An arginine on a short loop stood at one edge of the site, beside strands that exposed a valine and an isoleucine. The target was a putative archaeal snRNP Sm-like protein, and the binder a helical miniprotein of 92 residues. All structures and outcomes here came from a structural model, so they are plausible predictions that no experiment has checked.

Target: MQKPLNVLNQAINNQVIVTLKGNREYRGVLDGYDPHMNLVLKNAEELINSEVVRKLTVAIVRGDNVIYISP

Starting binder: SIKEEKFALIKRLVMRFLKKKGLDSKISESDVDNIIEDYLSYVKESQLDEVTLILILMLVMDQSLKKMGISDKEADELLDEFAEFLQDYFNQ

At the start, binder helix 3 laid V51, I54, L55 and M58 across the strands around target V40 and I60. Helix 4 met the arginine, target R62, with D76 and D80, and continued along target L56 to I60. Each variant was made from the best design so far, the parent, and compared with it. Substitutions always refer to the binder.

L59→N/D76→K scored above the starting design and became the parent. L59 had rested against target H36, whereas the asparagine hydrogen-bonded to both H36 and D34, a reasonable match for this polar corner. K76 gave up the aspartate's salt bridge to target R62, but also ended a like-charge approach to target D64. The comparison could not divide the credit.

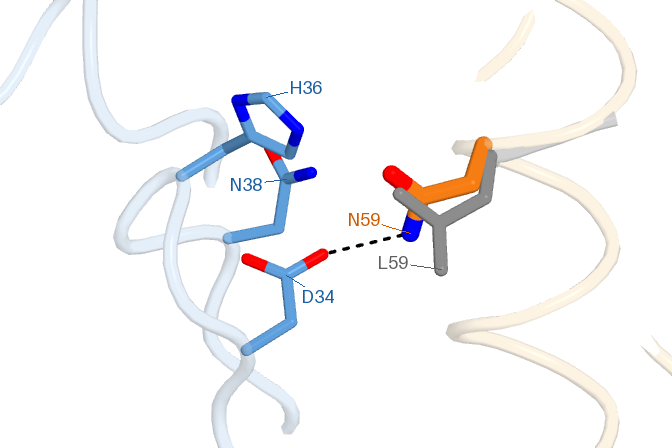
L59→N beside target D34, H36 and N38, with the old side chain in gray, the new one in orange and target residues in blue. In every panel, a dashed line is a polar contact in that particular model; only those that persist from model to model count as bonds in the text.

I54→T was predicted to impair binding severely. The isoleucine had packed on target V40 and I60, and with threonine the model could not place the binder reliably. A shorter side chain bearing a hydroxyl probably suited this hydrophobic patch poorly.

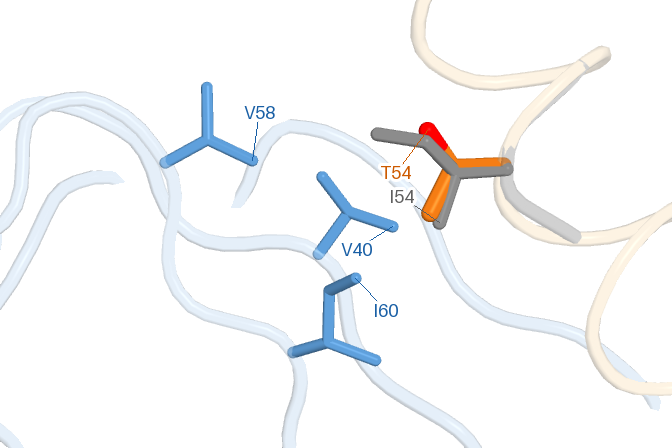
I54→T with target V40, V58 and I60.

With L55→E/N59→A, the modelled interface deteriorated sharply. L55 had covered target Y33, D34, N38 and V40, but glutamate touched only D34, itself an acid. A59 could not make the asparagine's hydrogen bonds, and binder M58, A83 and L86 all came away from target I60. Either substitution could have done the damage.

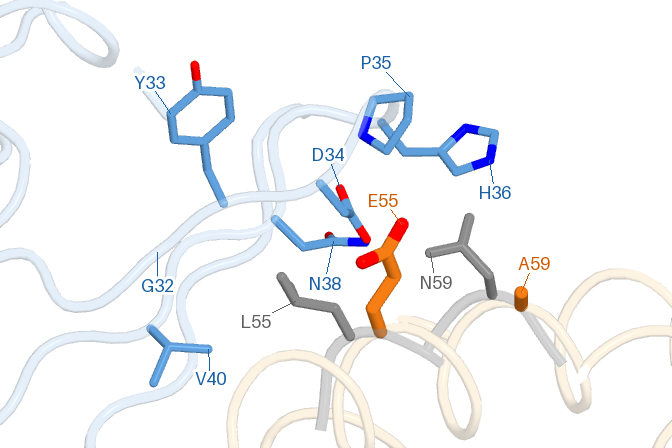
L55→E/N59→A along target G32 to H36, N38 and V40.

V51→A scored far above the parent and replaced it. The valine had touched target D31, G32 and V40. Alanine kept D31 and V40, while binder L55 now reached G32 and N59 lost its bond to target H36. Glycine offers little beyond backbone, so a smaller residue opposite it may have let the helix sit closer to the strand.

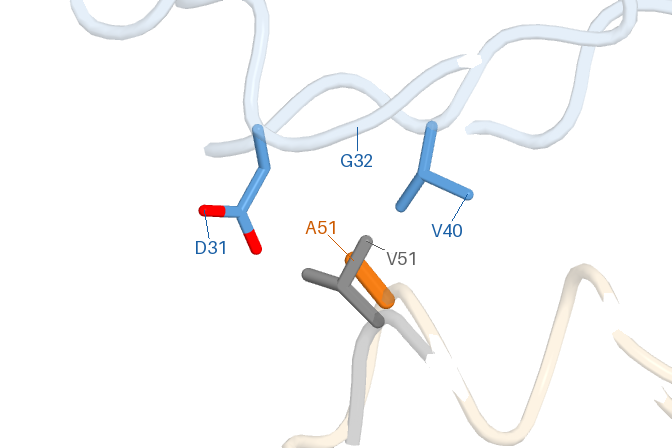
V51→A facing target D31, G32 and V40.

A51→E/I54→V was much less likely to bind, by the model. Glutamate brought bulk back against target G32 and set a negative charge next to target D31. V54 still reached target V40 and I60, as isoleucine had. The glutamate was therefore the more obvious suspect, although the valine could have contributed.

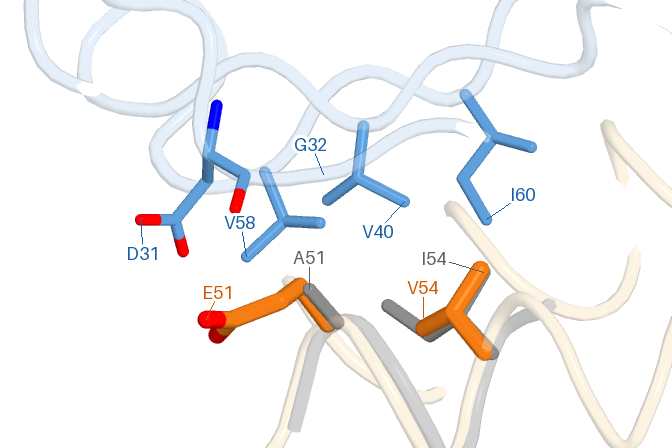
A51→E/I54→V with target D31, G32, V40 and I60.

M58→L/L79→G was predicted to improve binding and was carried forward. Methionine had lain on target I60 and R62, whereas leucine lay on I60 and N38, and G79 largely gave up the old leucine's contact with R62. Binder D62 now formed a salt bridge with that arginine, and K76 bonded to target N65, although binder L86 and Q87 lost packing on I60. Together the substitutions may have made room for polar partners around the arginine.

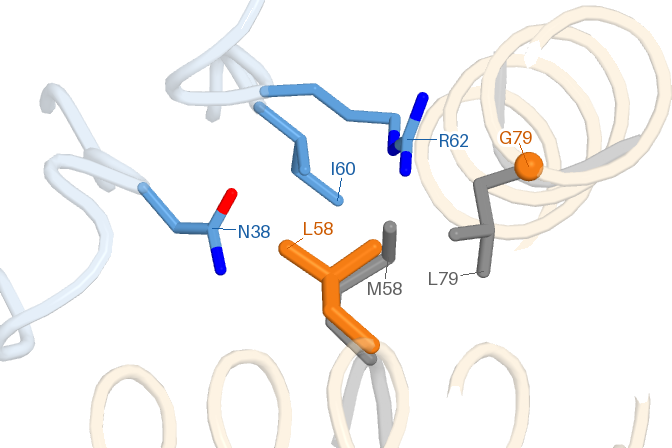
M58→L/L79→G near target N38, I60 and R62.

L57→I scored level with the parent and was not kept. Neither side chain made lasting contact with the target. Binder L86 and Q87 regained their packing on target I60, without evident benefit.

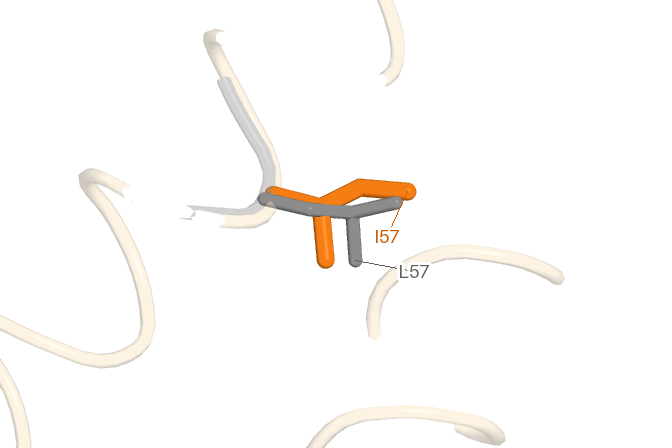
L57→I, with no target residue near enough to be drawn.

E50→Q/D62→V also left predicted binding about the same. E50 had only grazed target K42 and V58, and glutamine grazed V58 alone. Valine removed the salt bridge from binder D62 to target R62, which suggested that this bridge was dispensable, perhaps because binder D80 also paired with the arginine.

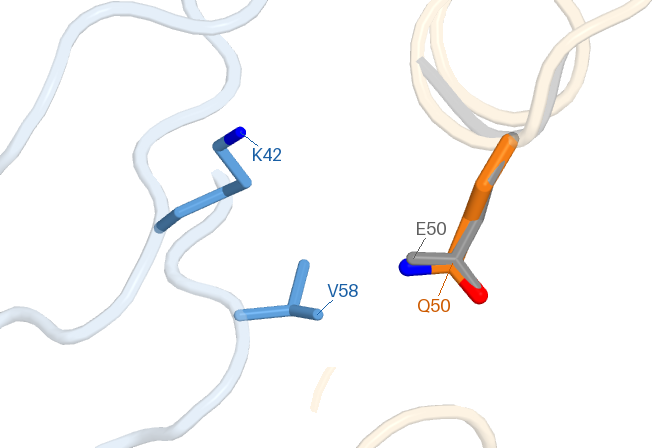
E50→Q near target K42 and V58.

I54→V/Q87→Y was expected to be a weaker binder than the parent. Q87 had packed on target L56 and bonded to the backbone of I60. Tyrosine kept both interactions, added a hydrogen bond to target Y26 and spread onto R54, A59 and I60, while V54 retained the isoleucine's partners. The richer contacts did not explain the decline. Valine may have filled its space less well, but it was never tested alone.

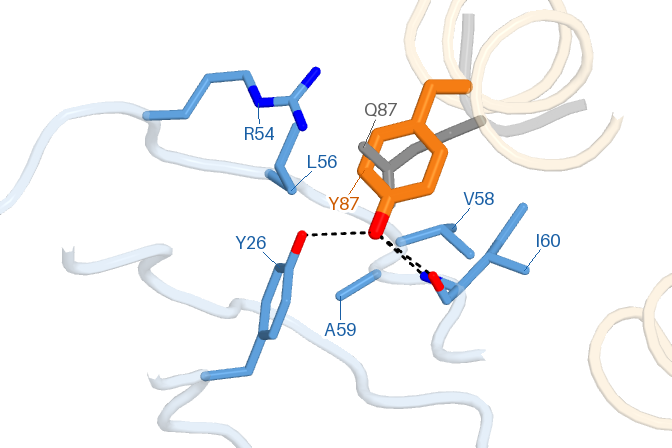
Q87→Y among target Y26, R54, L56, A59 and I60.

Reverting with K76→D made no real difference to the prediction, and lysine stayed. Aspartate kept a backbone hydrogen bond with target R62, lost the bond to N65 and again lay near the like charge of D64. This tolerance hinted that N59 had supplied the first variant's gain, though the surrounding binder had since changed.

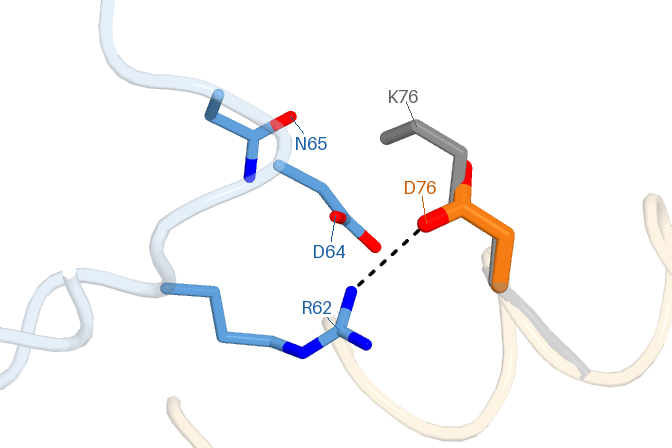
K76→D beside target R62, D64 and N65.

L58→M/A83→V was about as likely to bind as the parent, by the model. Methionine added target R62 to the leucine's contacts with N38 and I60. V83 reached I60 as well as R62, which alanine had already touched. The extra packing brought no net gain, and the parent remained.

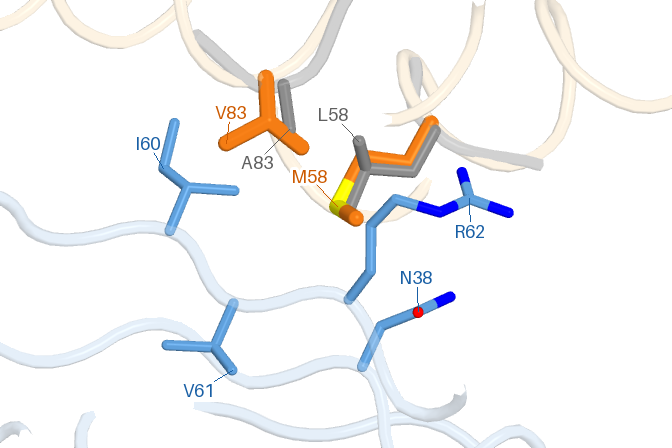
L58→M/A83→V against target N38, I60 and R62.

L58→F scored far below the parent. Like methionine, phenylalanine touched target N38, I60 and R62, but this time binder D80 lost its salt bridge to R62. A rigid ring probably crowded the arginine where an aliphatic chain could adapt to it.

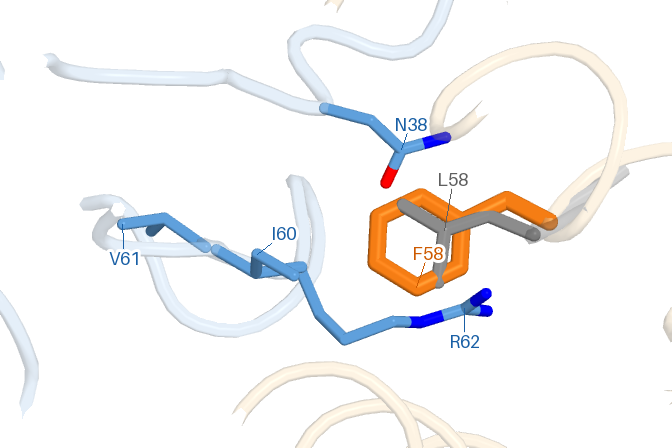
L58→F with target N38, I60 and R62.

L55→V/L86→F was predicted to weaken binding greatly. Leucine had spanned target G32, Y33, D34, N38 and V40, and the shorter valine reached only D34. F86 packed on target I60, which L86 had merely brushed. The lost coverage at position 55 resembled that seen with glutamate and seemed the likelier cause, though neither substitution was isolated.

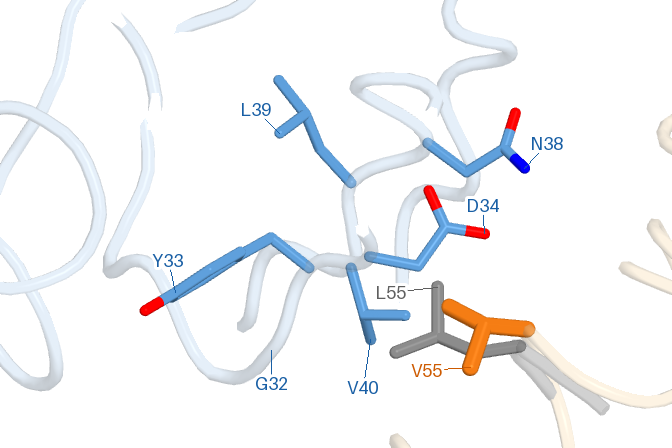
L55→V over target G32, Y33, D34, N38 and V40.

The modelled interface deteriorated badly with A51→L/L58→Y. The parent's packing, A51 on target D31 and V40 and L58 on N38 and I60, gave way to a complex with no dependable arrangement. Both substitutions added bulk where earlier variants had suggested space was tight, so either might have been enough.

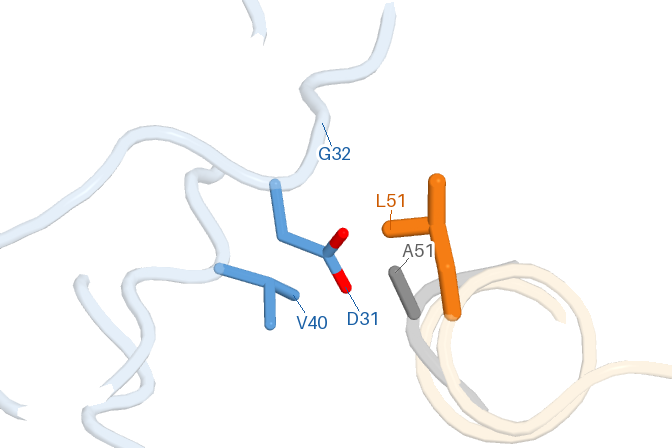
A51→L facing target D31, G32 and V40.

E50→L/A83→V scored on a par with the parent and was set aside. L50 only skimmed target V58, much as glutamate had, and V83 again added target I60 to the alanine's contact with R62. Both positions appeared tolerant.

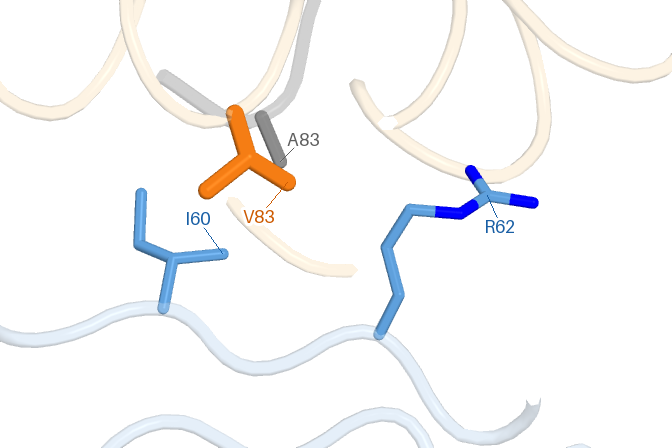
A83→V next to target I60 and R62.

With D62→T/F90→Y, the modelled interface neither improved nor deteriorated, and the parent stood. Threonine dropped the salt bridge to target R62, while tyrosine settled on target V58, which phenylalanine had hardly reached. The two effects could have cancelled, but the earlier valine had also suggested that binder position 62 did not need a charge.

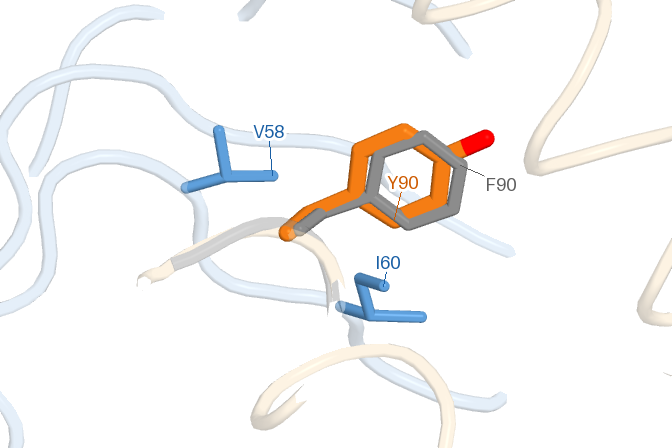
F90→Y near target V58 and I60.

The best design overall carried V51→A/M58→L/L59→N/D76→K/L79→G. It scored far above the starting binder, and its interface was predicted with confidence.

Final binder: SIKEEKFALIKRLVMRFLKKKGLDSKISESDVDNIIEDYLSYVKESQLDEATLILILLNVMDQSLKKMGISDKEAKELGDEFAEFLQDYFNQ

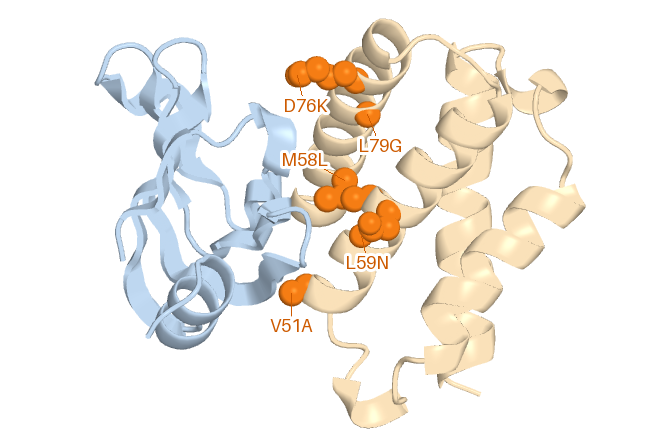
The final complex, with the target in pale blue, the binder in pale orange and side chains that differ from the start as orange spheres.

For this target, the predictions favored a closely fitted hydrophobic face on binder helix 3. That meant a small alanine at 51 opposite target D31 and G32, isoleucine at 54 on V40 and I60, leucine at 55 reaching from G32 to V40, and leucine or methionine at 58 on N38 and I60. Polar contacts bordered this face: binder N59 bonded to target D34, D80 to R62 and N65, and E84 to R54, while Q87 and N91 bonded to the exposed strand backbone. D80, E84 and N91 were never varied, so their importance was inferred from the structure alone. Binder positions 50, 57, 62, 76, 83 and 90 tolerated the substitutions tried.

The model disfavored threonine at 54 and an aromatic ring at 58. Paired substitutions also argued against bulk or negative charge at 51, valine at 54, and a shorter or acidic residue at 55. Extra contacts from helix 4 did not in themselves improve predicted binding, which appeared to depend more on the size and shape of the side chains over the target's strands.